User: What does the starting design look like, and how does it sit on its target?

Target, a PIN domain-containing protein from Selenomonas: MRLYFDCCCYNRPFDDQSQQRIHDESEAILSLINRAAACGDTILDSSILRLEIERISEPVKKAKVQQLHRIASEVITYAPETRRRAEEIRQMTAIHEMDSLHLASAEFGNADVFLTTDMKLLKSCRNAGLHVRVMNPVSYLAEVIEHDGY

Starting minibinder: SERERLYRRLLRFLREFRRAGRNEAAAGDGEDGERADRALFRWARRVFRAHRRLERRGFSREEIQAVYREAAQ

The predicted pose of the binder on its target:
């Protein structure tokens, strides 16, 4: 499987874990990363993802996110087609420019799934004509374990 | 026993998660689709936590896989 983790996924393990949902998502993301190493899944990186991570303002969190992000092994380069596709997505939906760039990058990188903890983004992506599945990491992990075994 | 109750809890949650998946697949757009998505997400979280509890209580990988196989029947 070719997995594209949104920037929010890389942040999640370092967010306040006192909320059960955030803890569940954090644990699921870390489990998916460990499973990817064991099962030979590809974790995709992109120019857009690197840009957003570089813009993290809190320096301790930025360093932790950068360290976690090093697990990504294949970089999707920004191309003119990425910009055009992102514009198409943005015009057809309520999805903001940065998220549209992430989704377009995932599509051109042949991601099998785009993983995000942003529930508004998940809602906006339903029936949006995207060429990639968009899922919360908890939902994706449950589906994969159910279908492929533990 | 506690181990038996934990086993049955994960089994029940997996069956509910599968049902929620079928409901989501059959749902249309709009409010019905959004409601089905939220239900699927809630059941996925329940499965995930129940699975992790079995791990913490010393269930082996094979024992947990047996629950998944039974749920698939």
């Amino acid at each position: 499987m070719r997995l594209y983790f949104d920037c929010c996924c890389y942040n999640r393990p370092f967010d306040d874990q006192s909320q059960q949902r955030i803890h569940d998502e954090s644990e699921a993301i870390l489990s998916l990363i460990n499973r990817a190493a064991a099962c030979g899944d590809t974790i995709l990186d992109s120019s857009i993802l690197r840009l957003e991570i570089e813009r993290i303002s809190e320096p301790v969190k930025k360093a932790k996110v950068q360290q976690l992000h090093r697990i990504a092994s294949e970089v999707i380069t920004y191309a003119p087609e990425t910009r055009r596709r992102a514009e198409e997505i943005r015009q057809m939906t309520a999805i903001h420019e940065m998220d549209s760039l992430h989704l377009a990058s995932a599509e051109f990188g042949n991601a099998d799934v785009f993983l995000t903890t942003d529930m508004k983004l998940l809602k906006s992506c339903r029936n949006a004509g995207l060429h990639v599945r968009v899922m919360n990491p908890v939902s994706y992990l449950a589906e994969v374990i159910e279908h492929d075994g533990y | 026993s506690e181990r038996e109750r934990l086993y049955r809890r994960l089994l029940r949650f997996l069956r509910e998660f599968r049902r929620a998946g079928r409901n989501e697949a059959a749902a249309g757009d709009g409010e019905d689709g959004e409601r089905a998505d939220r239900a699927l997400f809630r059941w996925a979280r329940r499965v995930f936590r129940a699975h992790r509890r079995l791990e913490r209580r010393g269930f082996s990988r094979e024992e947990i896989q047996a629950v998944y196989r039974e749920a698939a029947q």

Expert: The binder has three helices. Helix 2 supplies much of the interface: F41 and F48 pack against the target, while R45 and R49 form salt bridges with target D24. Helix 1 meets the target around A142 and E146, and helix 3 lies by its terminal Y150. All structures and outcomes here are model predictions, and experiments might show something different.

User: What does R45->E in helix 2 do?

Expert: Predicted affinity falls sharply. R45 pairs with target D24 and packs against target R21 and V138, whereas the mutant has no reliable docked structure. Putting a negative charge beside D24 probably turns attraction into repulsion.

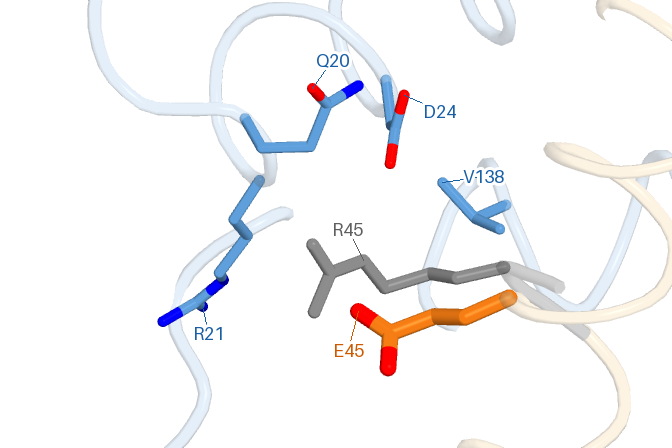
R45->E near target Q20, R21, D24 and V138, with the old side chain gray, the new one orange and target residues blue. These views use one predicted model apiece and draw its polar contacts as dashes; some don't hold up in repeat predictions, and the text doesn't count them.

User: And R61->K, in helix 3?

Expert: Predicted binding is about the same, so the starting design remains the running best. Lysine still lies against target Y150 but loses arginine's hydrogen bond to that residue's backbone, which suggests the bond is dispensable.

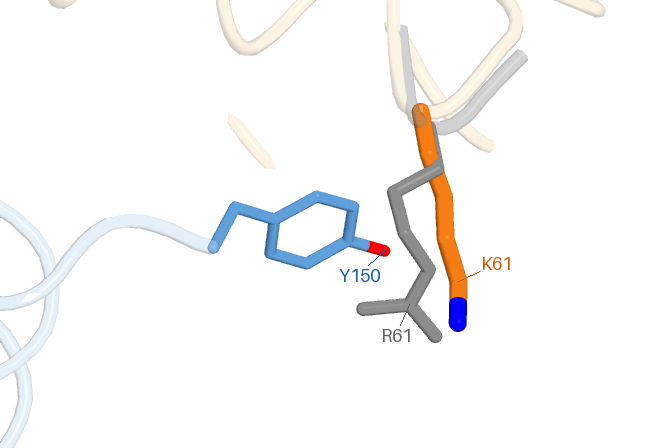
R61->K beside target Y150.

User: What about I64->E, a turn further along?

Expert: Predicted affinity hardly moves, and the mutation is not kept. Packing against target Y150 gives way to a hydrogen bond with it. Binder L11 and L14 gain contacts as others lapse, so the changes may offset each other.

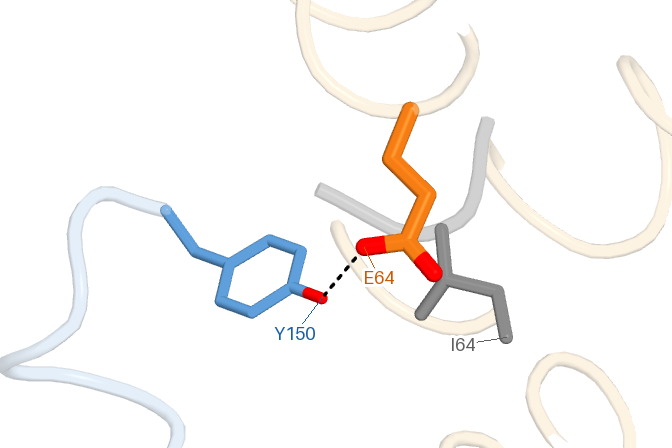
I64->E beside target Y150.

User: How does R45->Y fare?

Expert: It is predicted to impair binding. The mutant cannot be placed on the target with confidence. Tyrosine offers packing surface, but it cannot reproduce arginine's salt bridge with target D24, a likely cause.

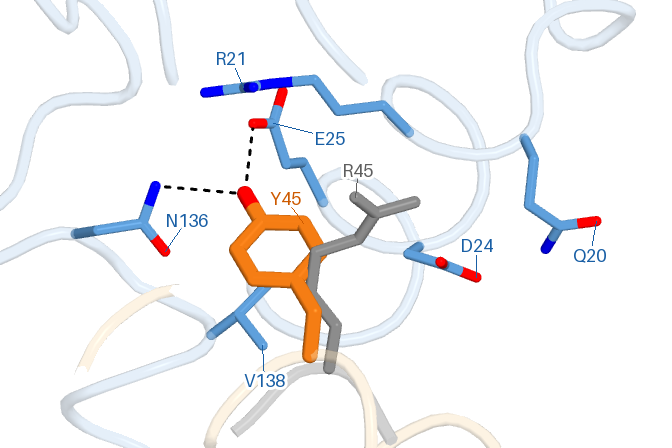
R45->Y among target Q20, R21, D24, E25, N136 and V138.

User: What happens with F41->Q in helix 2?

Expert: This mutant is expected to be a much weaker binder. F41 rests against target R21, M119 and N136, and with glutamine no dependable binding arrangement emerges. A flexible polar side chain is probably a poor substitute for the broad, nonpolar ring.

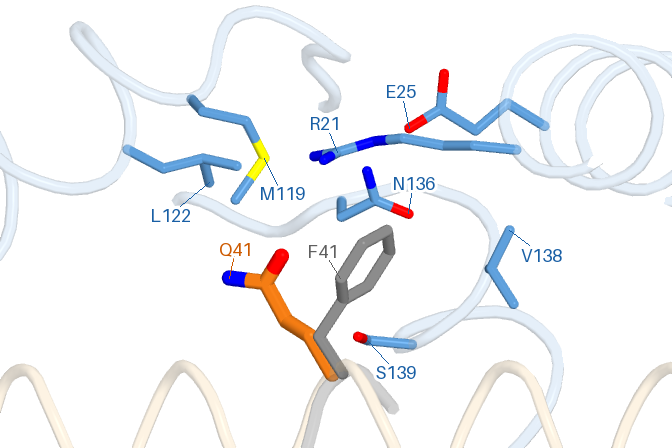
F41->Q near target R21, M119, N136 and V138.

User: And F48->M, on the same helix?

Expert: Predicted affinity rises greatly, making this the running best. Phenylalanine touches target D24, E27, A28 and L141. Methionine keeps L141 and trades the others for A142 and I145. Its flexible chain may fit this hydrophobic patch better than a rigid ring beside acidic residues does.

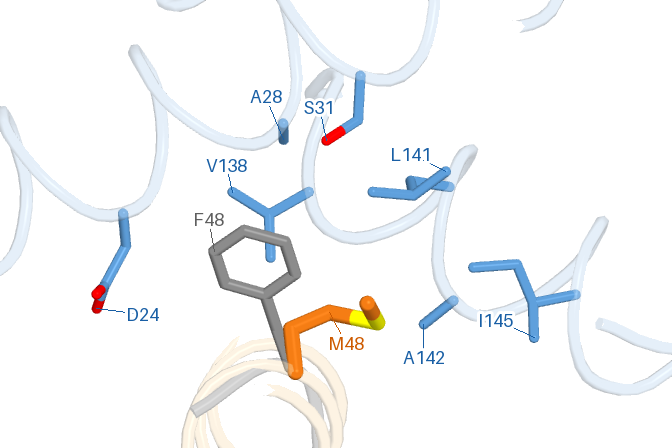
F48->M near target D24, A28, L141, A142 and I145.

User: What does F41->S do on that background?

Expert: Predicted binding is far weaker. In the running best, F41 covers target V138 as well as R21, M119 and N136. Serine is presumably too small and polar to fill that space, and the mutant's placement is uncertain.

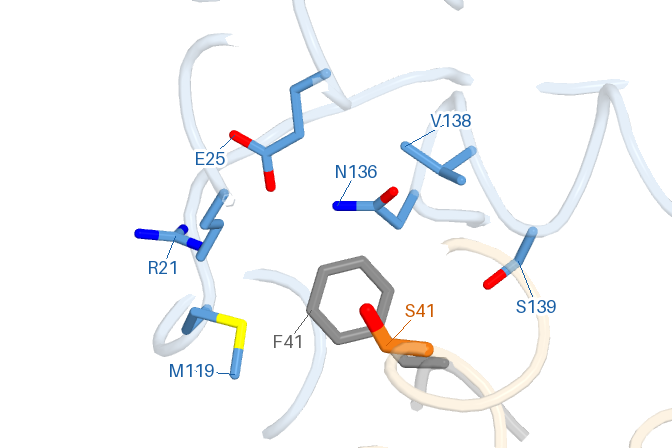
F41->S near target R21, M119, N136 and V138.

User: How about F17->H in helix 1?

Expert: The mutation is predicted to impair binding severely. F17 sits against target A142 and E143, while the histidine mutant yields no trustworthy complex. A smaller, more polar ring may be less suited to burial there.

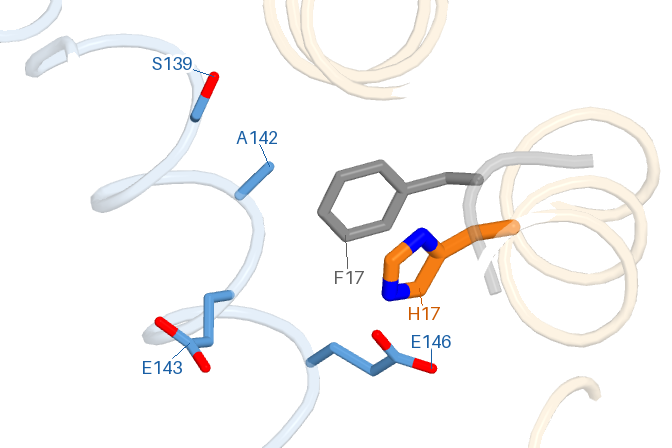
F17->H near target S139, A142, E143 and E146.

User: What comes of E55->L in helix 2?

Expert: Predicted affinity falls. Glutamate hydrogen-bonds to target Y150, which leucine only grazes, and binder M48 also loses touch with target I145. Leucine apparently offers too little packing to replace the polar bond.

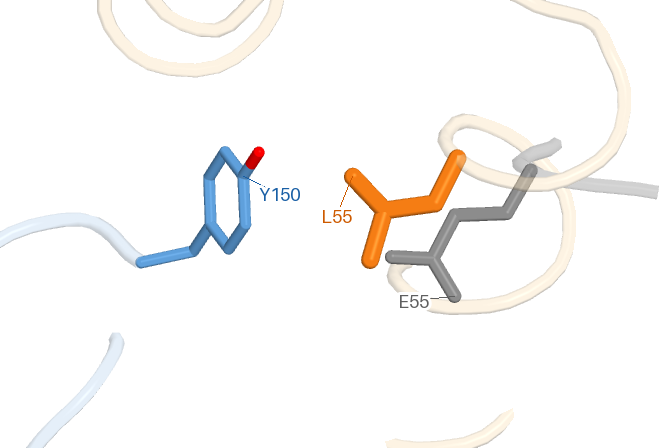
E55->L beside target Y150.

User: And R45->M?

Expert: Predicted binding is much weaker. Methionine packs against target D24 and V138, but the salt bridge and the contact with target R21 disappear, along with a few contacts elsewhere. Together with the glutamate and tyrosine mutants, this suggests that the position needs arginine's charge as well as its length.

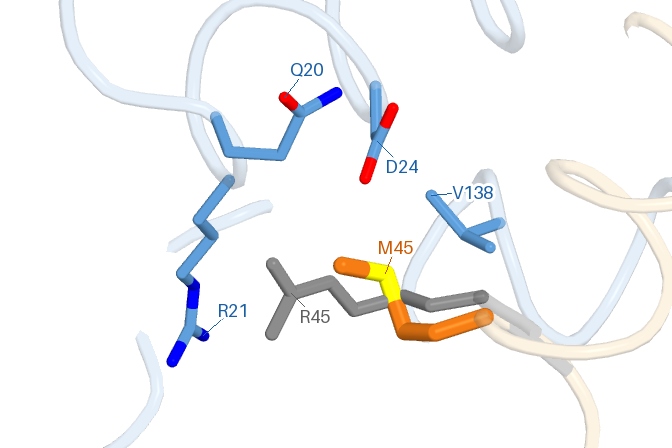
R45->M near target Q20, R21, D24 and V138.

User: What about R49->N, one turn away?

Expert: Predicted affinity drops steeply. R49 both packs against target D24 and forms a salt bridge with it, while the short, neutral asparagine makes only a hydrogen bond. D24 seems to favor a positively charged partner here too.

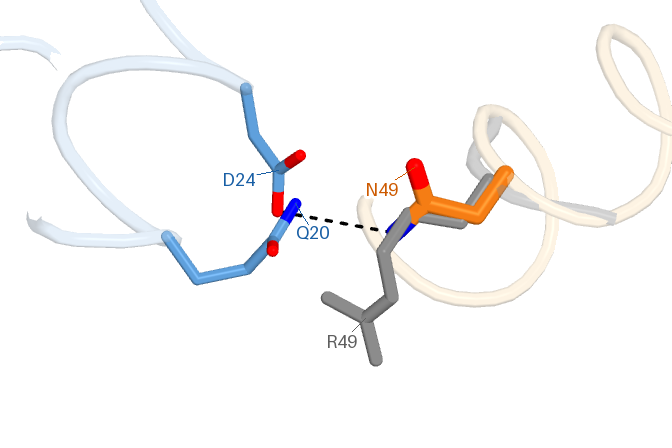
R49->N near target Q20 and D24.

User: How does the binder's E24->Q, in helix 1, turn out?

Expert: It is predicted to improve binding, and it joins F48->M in the running best. The salt bridge with target R126 dwindles to a glancing contact, and binder A27 loses its backbone hydrogen bond to R126. Those losses do not explain the gain.

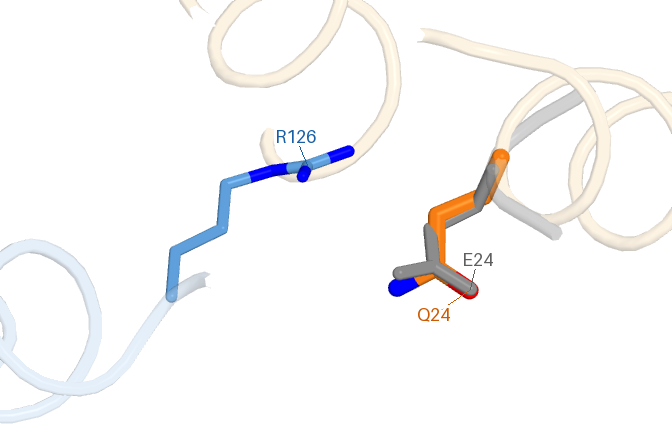
Binder E24->Q beside target R126.

User: What does F41->R do?

Expert: The mutant is expected to bind far more weakly. It has no convincing docked arrangement to replace the ring's packing on target R21, M119, N136 and V138. Repulsion from R21 may contribute, but since glutamine and serine also fare poorly, losing the hydrophobic ring is the likelier shared cause.

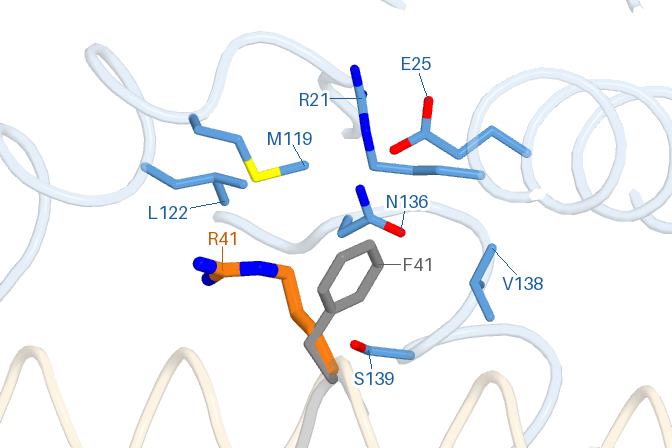
F41->R near target R21, M119, N136 and V138.

User: And D37->E in helix 2?

Expert: Predicted affinity falls by a large margin. The side chain switches its salt bridge from target R126 to R21, and the binder shifts. Binder L14 and F17 gain hydrophobic contacts, while binder R18 loses its salt bridge with target E146. With so much moving, the cause is unclear.

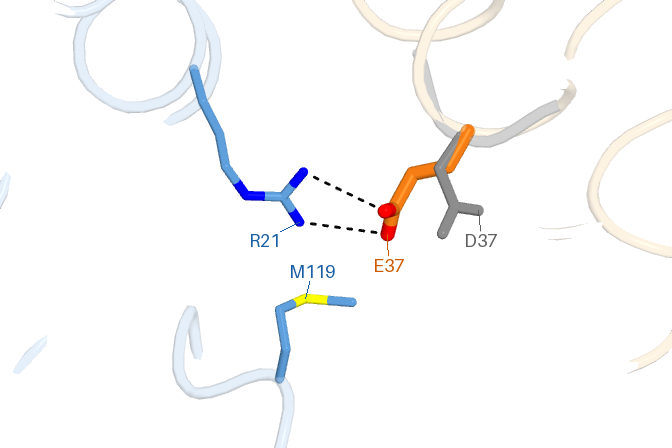
D37->E near target R21 and M119, with the old binder laid onto the new pose.

User: What happens with E55->K?

Expert: Predicted binding is weaker. Lysine lies against target Y150 without the hydrogen bond, and binder M48 moves from target A142 and I145 toward D24 and A28. As with leucine, either the lost bond or the disturbed methionine could be responsible.

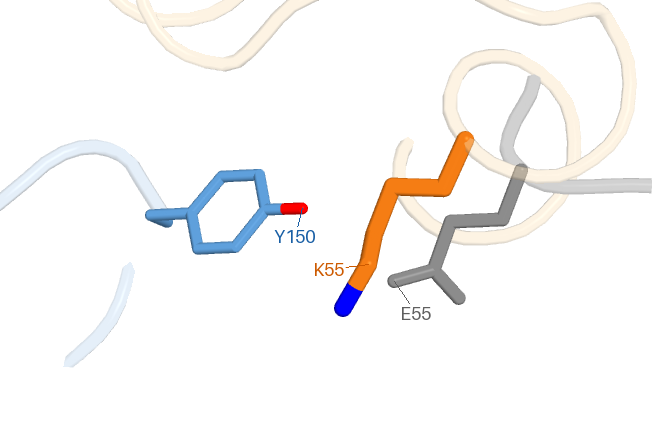
E55->K beside target Y150.

User: How about Q65->I in helix 3?

Expert: It is predicted to impair binding heavily. Glutamine packs against target Y150 and hydrogen-bonds to its backbone, whereas isoleucine only brushes G149 and Y150. The target's tail probably suits a longer, polar side chain here.

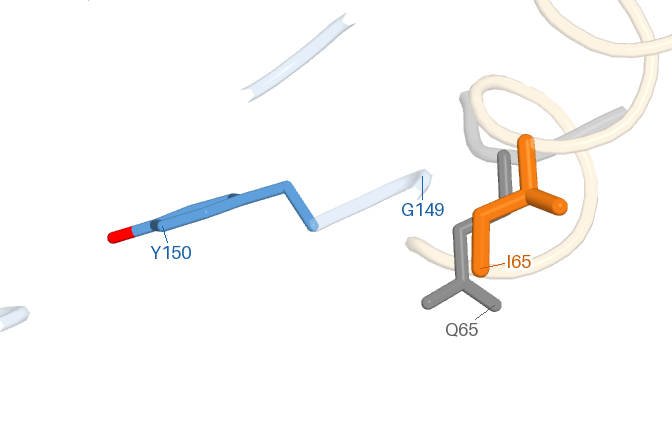
Q65->I near target G149 and Y150.

User: And R18->I in helix 1?

Expert: This mutant is expected to be a stronger binder and becomes the running best. Isoleucine gives up the salt bridge with target E146 but still packs against it and adds I145. The binder shifts, bringing its L14 onto target I145 and its F17 onto V138 and L141. This hydrophobic packing may outweigh the lost polar bonds, although D37->E makes some of the same gains with the opposite outcome.

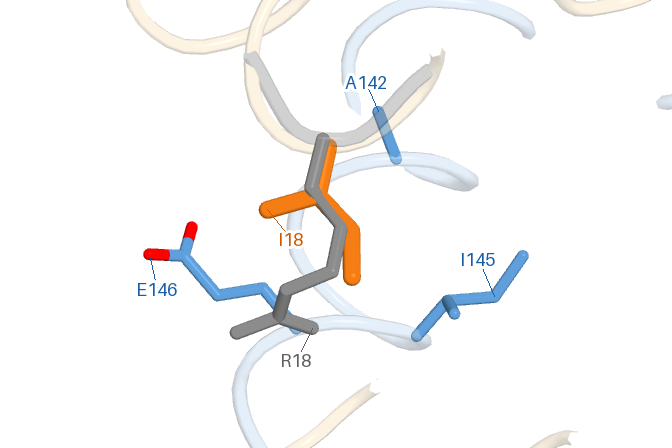
R18->I near target A142, I145 and E146, with the old binder laid onto the new pose.

User: Which design is best overall?

Expert: The one carrying R18->I/E24->Q/F48->M, with far stronger predicted binding than the start and a confidently modelled interface.

Its sequence: SERERLYRRLLRFLREFIRAGRNQAAAGDGEDGERADRALFRWARRVMRAHRRLERRGFSREEIQAVYREAAQ

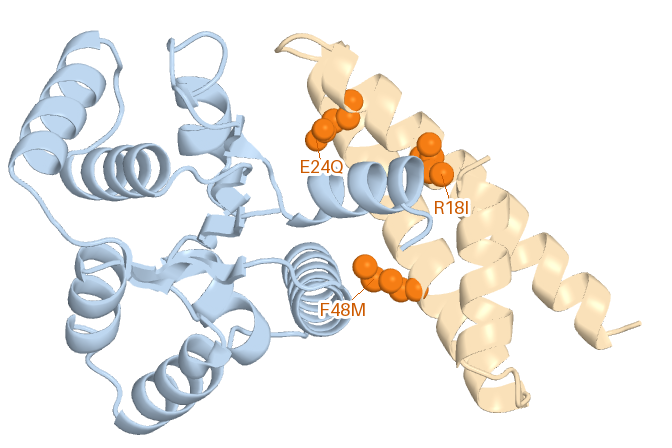
The whole final complex, with the target pale blue, the binder pale orange and side chains that differ from the start as orange spheres.

User: So what does this target want from a binder?

Expert: The predictions favor hydrophobic cover for target V138, L141, A142 and I145, supplied in the final design by binder L14, F17, I18, L40, F41 and Y68. They favor phenylalanine at binder positions 17 and 41, and methionine at 48, which ends up against target E27 and A28.

Beside that patch, acidic target residues pair with arginines: D24 with binder R45, and E27 with binder R52, though position 52 is untested. Binder R49, D37, E55 and Q65 are also preferred over the replacements tried, although only D37 of these retains a clear contact in the final pose, with target R21. Positions 61 and 64 tolerate the mutations tried.

The predictions argue against polar replacements for binder F17 and F41, removing positive charge near target D24, and lengthening binder D37. Not every salt bridge needs preserving, since isoleucine at binder position 18 and glutamine at 24 are both favored over the original charged residues.